The target was ribonuclease HII from Chloroflexota, a member of an enzyme family that cleaves RNA in RNA–DNA hybrids. The binding site was a largely helical surface, with neighbouring strand and loop residues, that mixed charged and hydrophobic side chains.

The target sequence was: MTAKFRQGNLPKRPHLRLENRYWNSGYKLVAGIDEAGRGAWAGPVVAAAVVLPVRPRFLRRKLKHVRDSKCLSPSIREKLSRLIFDVALLSGFGSSSPGEVDEHGIVNATRIAMFRAVTALSSQPDQLLIDAVDLNKELDIPQKAMYFGDSISLSVAAASILAKVYRDRLMVALSIEYPGYGFERHKGYGTNMHYDMLTQLRPTPVHRHTFKPIVSLSGV

The starting design, a 68-residue minibinder, was: MTIEERIAIGEKILLGKSKELTKPYNKARRAGDKKAAKYYEDKLEIVYDQRHDLNFYKFIVSVYKRRQ

The predicted pose of the binder on its target:
């Protein structure tokens, strides 16, 4: 049911239709929110919040290549991240640590990261557009949670790119602190390389020790 | 002075640089002066890159503060 809706009715690329509806109703600050790193074996979950300006004439053209971050090469993501940061009215970033993932579970840790991204904005948004989860318990702000939000909303797609780029850069920084695990390549995700390194080396403090492969190896 | 206060000062300085460059950039662009517009555009790109990198630094400081 839910997967069918998300896949069968997705637009060709993300659009400003939802944002325009809110802007036309008087909501000036509409924040798109997404995360990166939910499925990784190591590193934090990183979330971004992006408020795009109410400038319909050129905004869609400037951001025409913005789409699901997984569909973009790393170099294109970096360029788009800089463009998004330049054109955004507001942006905010938040994270939840591997320890918080272990303590609260991945869904709640993702909500924590998103909450921190929203509260990092210099002004409170009037409306949230959020990929998959809601923040109703954390924030008294009108919100719309959407599966495949980064395929529907340009604001959510922009947030997905920022979250991915910031998290990827962080994982490169962690690869200096914890060399030999390949964090600079696999960004903490469960690749064959990452698994092989874990069998040769112990998990680090930045590994998510409740995730299945890490639990199995930590029993040594 | 805290690292957060130093970051905020840097953000203010870079925003100010961006504002100072935007006016002559727009003037050159409206006048059709492509050479001057390119000069200011290149300087603006440097400032935008610096602001993006400072924001990443602000973010990484917050990440390290939360680590156990």
């Amino acid at each position: 049911m839910t997967a069918k809706f998300r896949q069968g009715n997705l637009p060709k690329r993300p659009h400003l239709r939802l944002e325009n509806r809110y802007w036309n109703s008087g909501y000036k600050l509409v924040a798109g929110i997404d995360e990166a790193g939910r499925g990784a074996w190591a590193g934090p979950v990183v979330a971004a919040a992006v408020v795009l300006p109410v400038r319909p004439r050129f905004l869609r053209r400037k951001l025409k290549h913005v789409r699901d971050s997984k569909c973009l090469s790393p170099s294109i993501r970096e360029k788009l991240s800089r463009l998004i940061f330049d054109v955004a009215l507001l942006s905010g970033f938040g994270s939840s640590s591997p320890g918080e993932v272990d303590e609260h579970g991945i869904v709640n840790a993702t909500r924590i990261a998103m909450f921190r991204a929203v509260t990092a904005l210099s002004s409170q948004p009037d409306q949230l557009l959020i990929d998959a989860v809601d923040l109703n318990k954390e924030l008294d702000i009108p919100q719309k949670a959407m599966y495949f939000g980064d395929s529907i909303s340009l604001s959510v797609a922009a947030a997905s790119i920022l979250a991915k780029v910031y998290r990827d850069r962080l994982m490169v920084a962690l690869s200096i602190e914890y060399p030999g695990y390949g964090f600079e390549r696999h960004k903490g995700y469960g690749t064959n390389m990452h698994y092989d390194m874990l069998t040769q080396l112990r998990p680090t403090p930045v590994h998510r020790h409740t995730f299945k492969p890490i639990v199995s190896l930590s029993g040594v | 002075m805290t690292i957060e206060e130093r970051i905020a000062i840097g953000e203010k300085i870079l925003l100010g640089k961006s504002k100072e460059l935007t006016k002559p950039y727009n003037k050159a662009r409206r006048a059709g002066d492509k050479k001057a517009a390119k000069y200011y555009e290149d300087k603006l790109e440097i400032v935008y890159d610096q602001r993006h990198d400072l924001n990443f630094y602000k973010f990484i400081v917050s990440v390290y503060k939360r680590r156990q």

All structures and outcomes described here were predicted by computation, and none was measured in an experiment. Each candidate carried one substitution in the running best and was compared with it.

The first candidate changed S to K at position 18, in binder helix 1, where serine had no stable contact with the target. It scored above the starting design and became the running best. K18 formed a salt bridge with target D86, probably because the long, positive side chain could reach a carboxylate that serine could not.

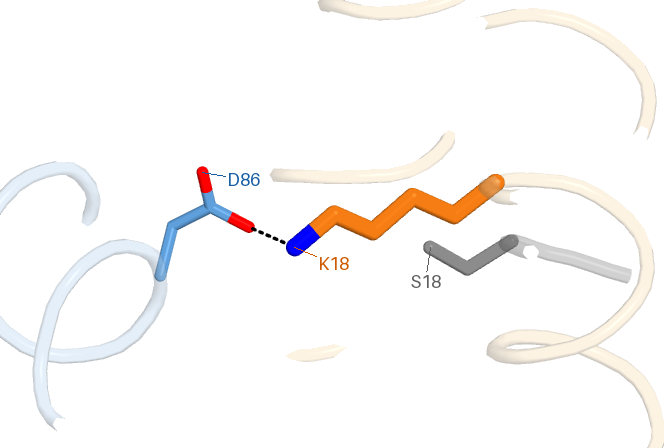
S to K at position 18, with the old side chain in gray, the new one in orange and target D86 in blue. In every panel, a dashed line is a polar contact in that particular model; only those that persist from model to model count as bonds in the text.

In binder helix 2, H to V at position 52 replaced a histidine that hydrogen-bonded to target S81 and lay against S81, R82, F85 and Y166. Predicted binding was weaker, and histidine stayed. Valine touched only target R82 and F85, and the salt bridge from binder D53 to target R169 disappeared. The small, branched side chain apparently filled too little of this space.

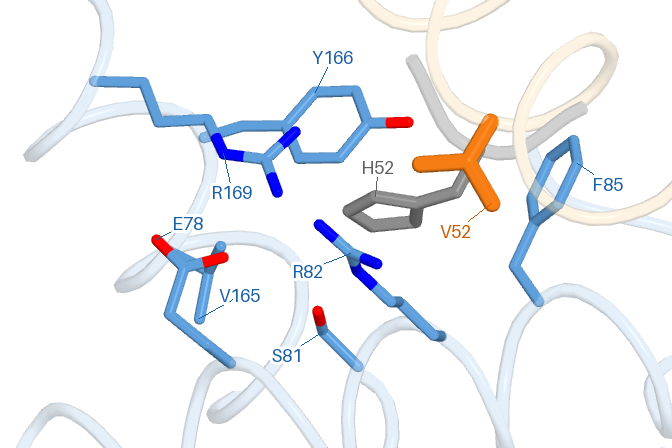
H to V at position 52, with target residues including S81, R82, F85 and Y166.

Y to R at position 48, also in helix 2, exchanged a tyrosine resting against target D86. This candidate came out ahead in the prediction and was carried forward. R48 lay against both R82 and D86 of the target. A positive charge may have suited the acidic D86 better than an aromatic ring did, although no salt bridge was seen between them.

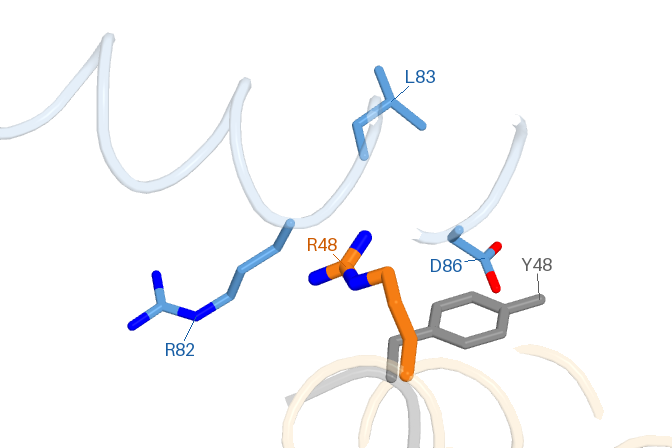
Y to R at position 48, beside target R82, L83 and D86.

Near the end of helix 2, R to P at position 66 removed an arginine that touched target R116, placing like charges close together. The candidate scored level with the running best and was not kept. Proline made no lasting contact, binder F59 lost its contact with target G94, and binder R67 lost its salt bridge to target E177. Relief of repulsion may have offset these losses, or the position may simply have mattered little.

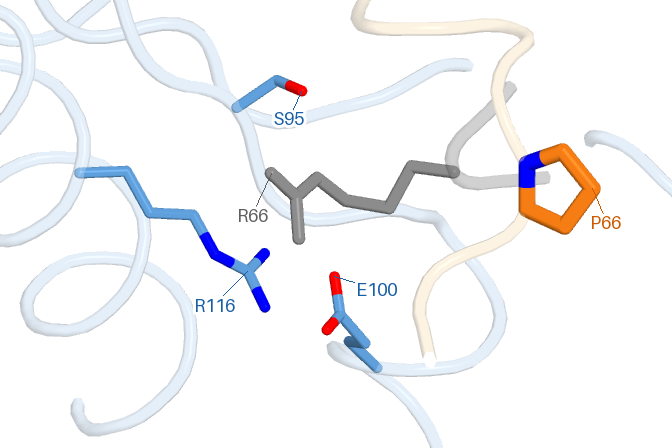
R to P at position 66, with target S95, E100 and R116.

The next substitution was R to V at position 51, where the helix 2 arginine only grazed target F85 and D86. It scored far below the running best and was set aside. Valine had no stable target contact; binder F56 gained a backbone hydrogen bond to target Y166, while binder F59 lost contact with target G94. These small shifts did not explain so large a drop, though valine's modest helix propensity may have contributed.

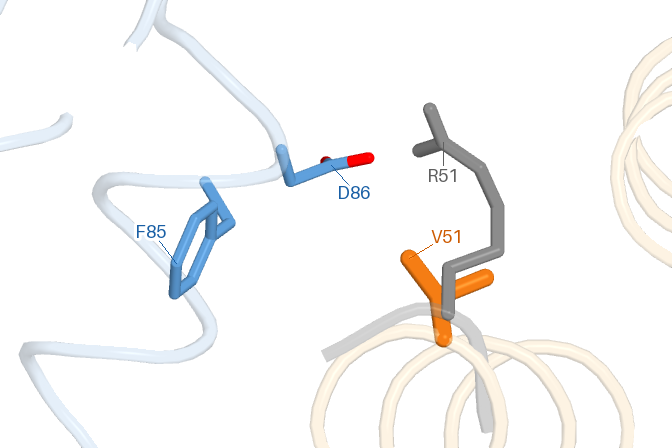
R to V at position 51, near target F85 and D86.

Y to I at position 64 took away a hydrogen bond from helix 2 to target E177. Predicted binding was essentially unchanged, and tyrosine was retained. Isoleucine found no steady partner on the target, which suggested that the hydrogen bond had contributed little.

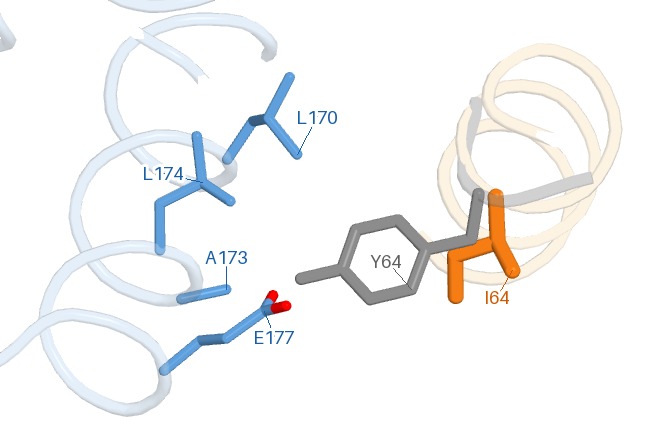
Y to I at position 64, with target L170, A173, L174 and E177.

F to V at position 56 shortened a helix 2 side chain that leaned on target Y166, R169 and L170. Predicted binding was stronger, and this candidate became the running best. Valine kept the contacts with Y166 and R169, and binder I60 now also reached target R169. The smaller residue may have let the helix settle more comfortably against this surface.

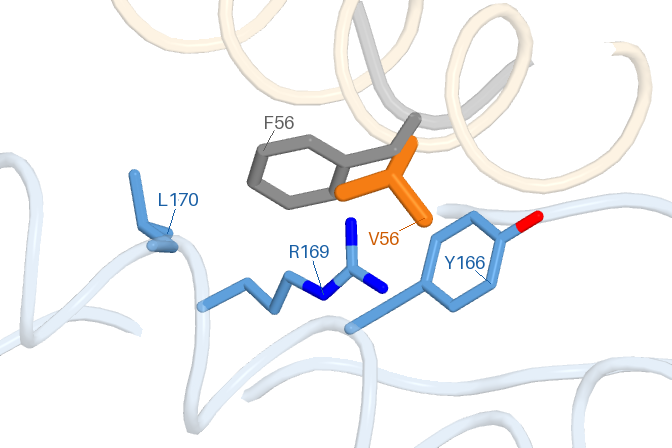
F to V at position 56, facing target Y166, R169 and L170.

Y to F at position 64 removed the hydroxyl from a tyrosine that now touched target L174 as well as hydrogen-bonding to E177. The substitution was expected neither to help nor to hurt, and was not adopted. Phenylalanine lay against target L170, A173 and L174. As with isoleucine, the hydrogen bond appeared dispensable, and the added nonpolar contact brought no evident gain.

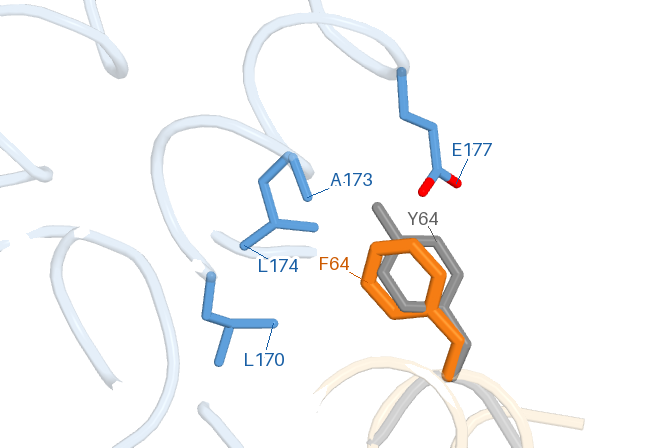
Y to F at position 64, beside target L170, A173, L174 and E177.

D to S at position 49 replaced a helix 2 aspartate that lay against target R82 and formed a salt bridge with it. The two designs scored about the same, so aspartate remained. Serine only brushed R82, while binder R48 left that residue and formed a salt bridge with target D86. The new ion pair may have compensated for the old.

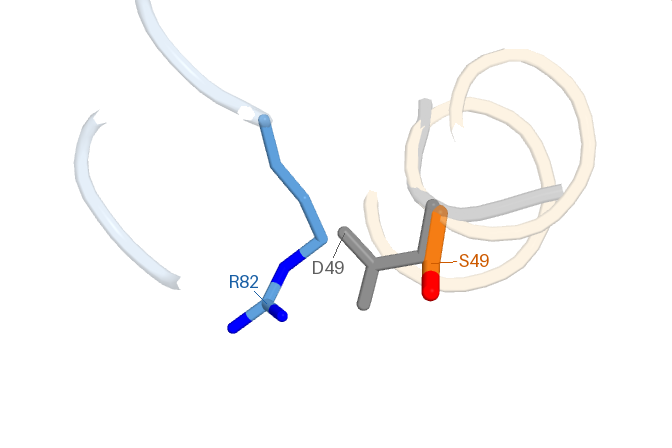
D to S at position 49, next to target R82.

F to Q at position 59 altered a helix 2 residue whose ring sat against target V46, F93, G94 and S95 in the strands and Y166 in a helix. The candidate came out far behind in the prediction and was dropped. Glutamine reached only F93 and Y166, and binder I60 lost contact with target R169. A flexible, polar amide was probably a poor substitute for a broad ring on this largely nonpolar patch.

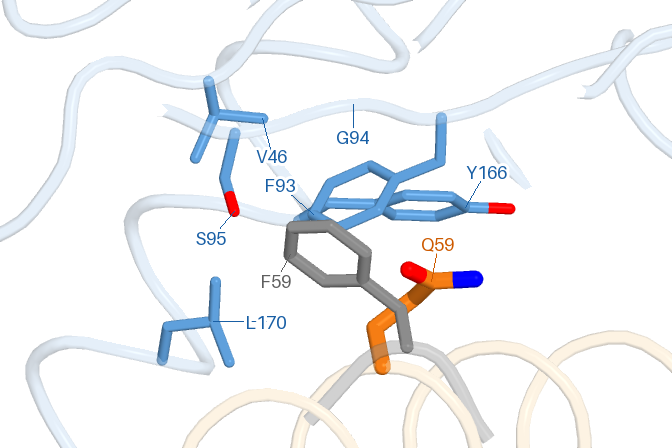
F to Q at position 59, with target V46, F93, G94, S95, Y166 and L170.

R to K at position 66 exchanged the arginine touching target R116 for another positive residue. There was no appreciable change in predicted binding, and the running best stood. Lysine no longer rested on R116, though the like charges remained close, and binder Y64 gained a hydrogen bond to the backbone of target A173. Together with the proline result, this suggested a permissive position.

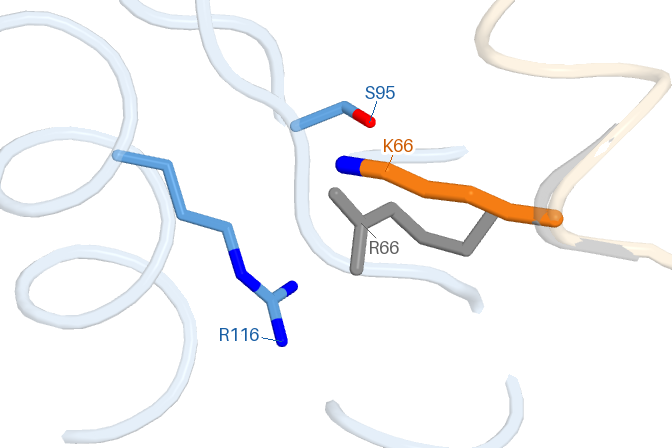
R to K at position 66, near target S95 and R116.

F to A at position 59 removed the ring that spanned the target's strand residues and Y166. Predicted binding was much weaker, and phenylalanine was kept. Alanine touched only Y166, and binder I60 again lost target R169. Since neither a small nonpolar residue nor glutamine could stand in, the position seemed to need both bulk and hydrophobicity.

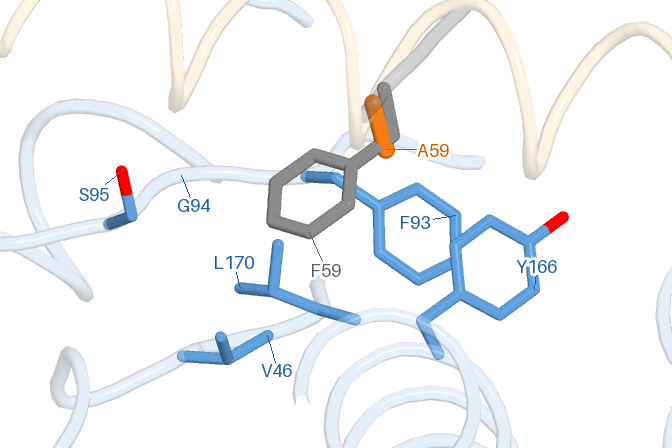
F to A at position 59, facing target V46, F93, G94, S95, Y166 and L170.

H to R at position 52 replaced the histidine that, in the running best, hydrogen-bonded to target S81 and contacted S81, R82 and F85. This substitution was expected to hurt greatly and was rejected. Arginine kept the hydrogen bond, formed a salt bridge with target E78 and lay against R82, F85 and Y166, while binder R48 gained a salt bridge to target D86. However, the new charge sat close to target R82 and R169, and repulsion probably outweighed the added interactions.

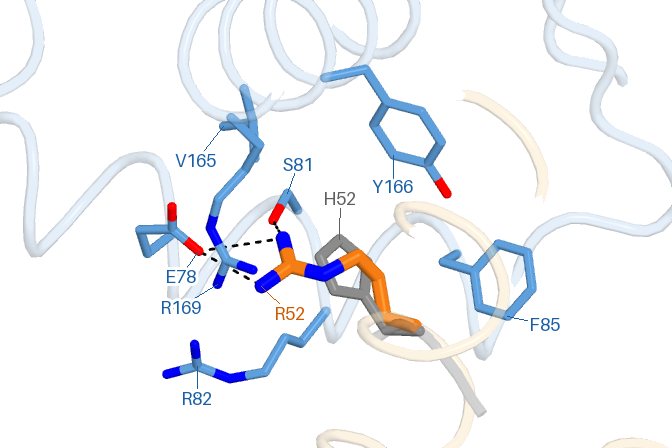
H to R at position 52, with target residues including E78, S81, R82 and R169.

H to F at position 52 put a nonpolar ring in place of the same histidine, against target S81, R82 and F85. It came out even in the prediction and was not carried forward. Phenylalanine lost the hydrogen bond but kept those neighbours and added target V165 and Y166, while binder N55 no longer rested on Y166. Across the variants here, a ring without a fixed positive charge seemed to matter more than the hydrogen bond.

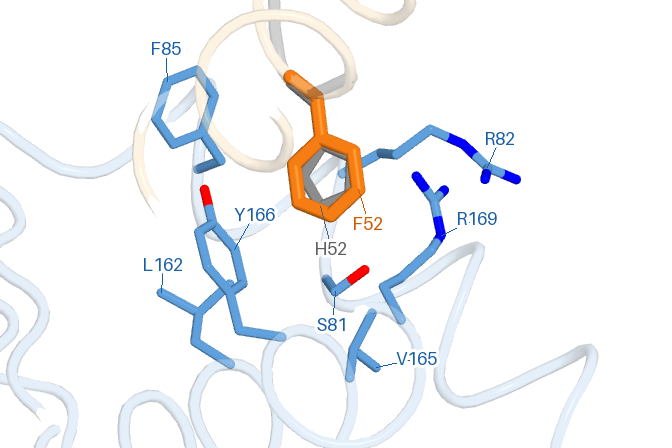
H to F at position 52, with target residues including S81, R82, F85, V165 and Y166.

D to E at position 49 lengthened the acidic side chain paired with target R82. The candidate scored on a par with the running best, which was retained. Glutamate touched R82 without forming a salt bridge, and binder R48 gained one with target D86. As with serine, one ion pair may have been traded for another.

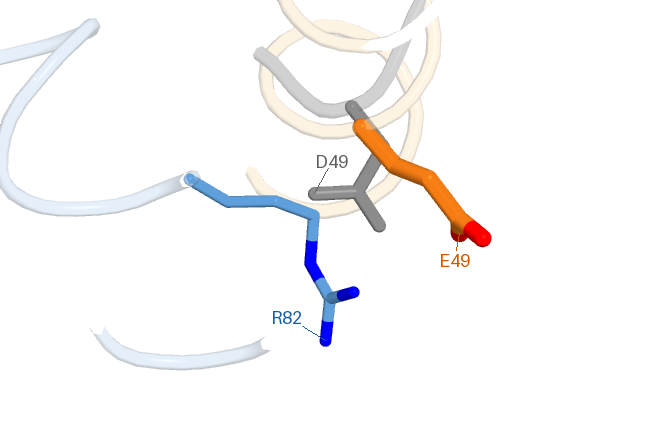
D to E at position 49, beside target R82.

I to K at position 60 introduced a charge where the helix 2 isoleucine lay against target R169 and L170. It fell far behind in the prediction and was discarded. Lysine made no stable contact, binder Y64 lost target L174 and E177, and binder R67 lost its hydrogen bond to target Y178. A positive charge was probably unwelcome beside a leucine and an arginine, loosening this end of the helix from the target.

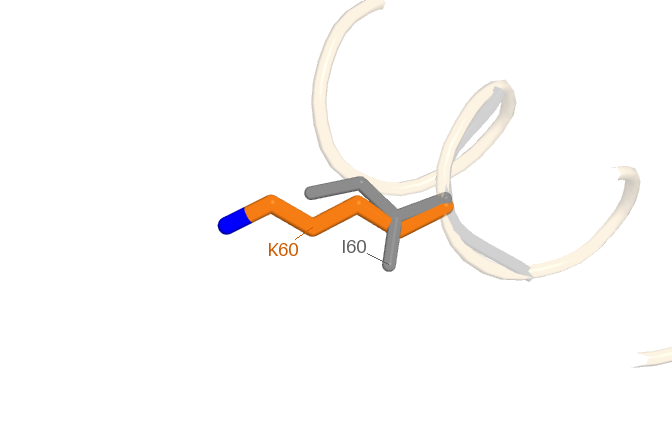
I to K at position 60, with the old binder laid onto the new pose and no target residue close enough to be drawn.

Back in helix 1, K to R at position 18 exchanged the lysine that formed a salt bridge with target D86. Predicted binding held steady, and lysine stayed. Arginine made the same salt bridge, and binder R51 came to rest on target F85. Either long, positive side chain appeared sufficient.

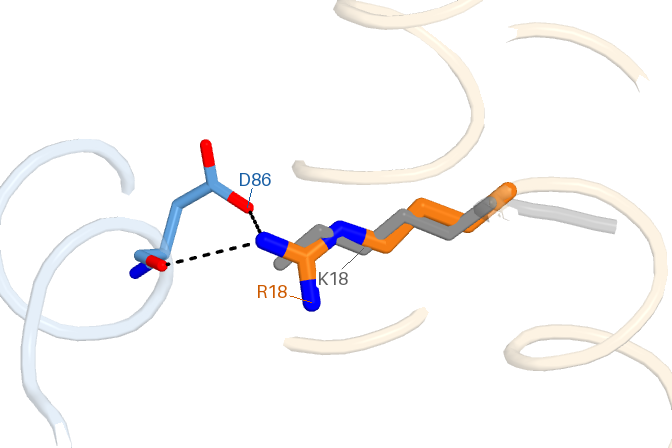
K to R at position 18, next to target D86.

I to N at position 60 placed a neutral, polar residue where isoleucine contacted target R169 and L170. The candidate scored below the running best and was not kept. Asparagine touched only L170, and binder Y64 lost its hydrogen bond to target E177. The penalty was milder than with lysine, consistent with a hydrophobic position that tolerated polarity poorly and positive charge still less.

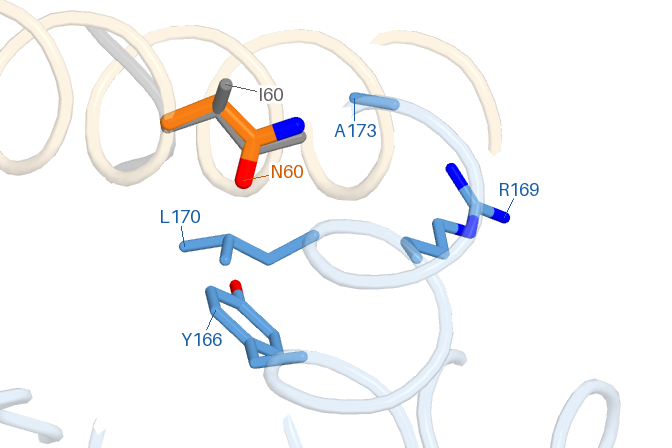
I to N at position 60, with target Y166, R169, L170 and A173.

The best design overall combined S to K at position 18, Y to R at position 48 and F to V at position 56. It scored far above the starting design, and its interface was predicted with confidence.

Its sequence was: MTIEERIAIGEKILLGKKKELTKPYNKARRAGDKKAAKYYEDKLEIVRDQRHDLNVYKFIVSVYKRRQ

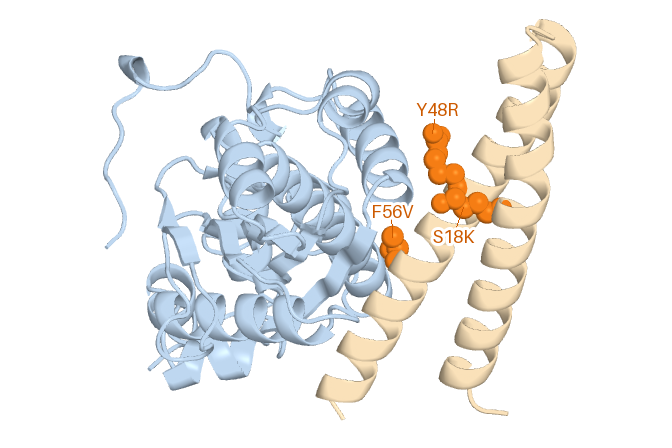
The final complex, with the target in pale blue, the binder in pale orange and the side chains that differ from the start as orange spheres.

Taken together, the predictions favored a binder whose second helix presented a large hydrophobic ring at position 59 to the target's strands and Y166, and a nonpolar side chain at position 60 to target R169 and L170. Valine was preferred to phenylalanine at binder position 56, whereas position 52 called for a ring, either histidine or phenylalanine. Around target D86, they favored positive binder residues: lysine or arginine at 18, and arginine at 48 and at 51, despite the sparse contacts of the latter.

Binder positions 49, 64 and 66 accepted the alternatives tried, while the contacts of binder D53, N55, V63 and R67 were never probed by substituting those residues. The changes to avoid, on these predictions, were a small or polar residue at 59, a polar or positive one at 60, valine at 51 or 52, and arginine at 52, close to the target's own R82 and R169.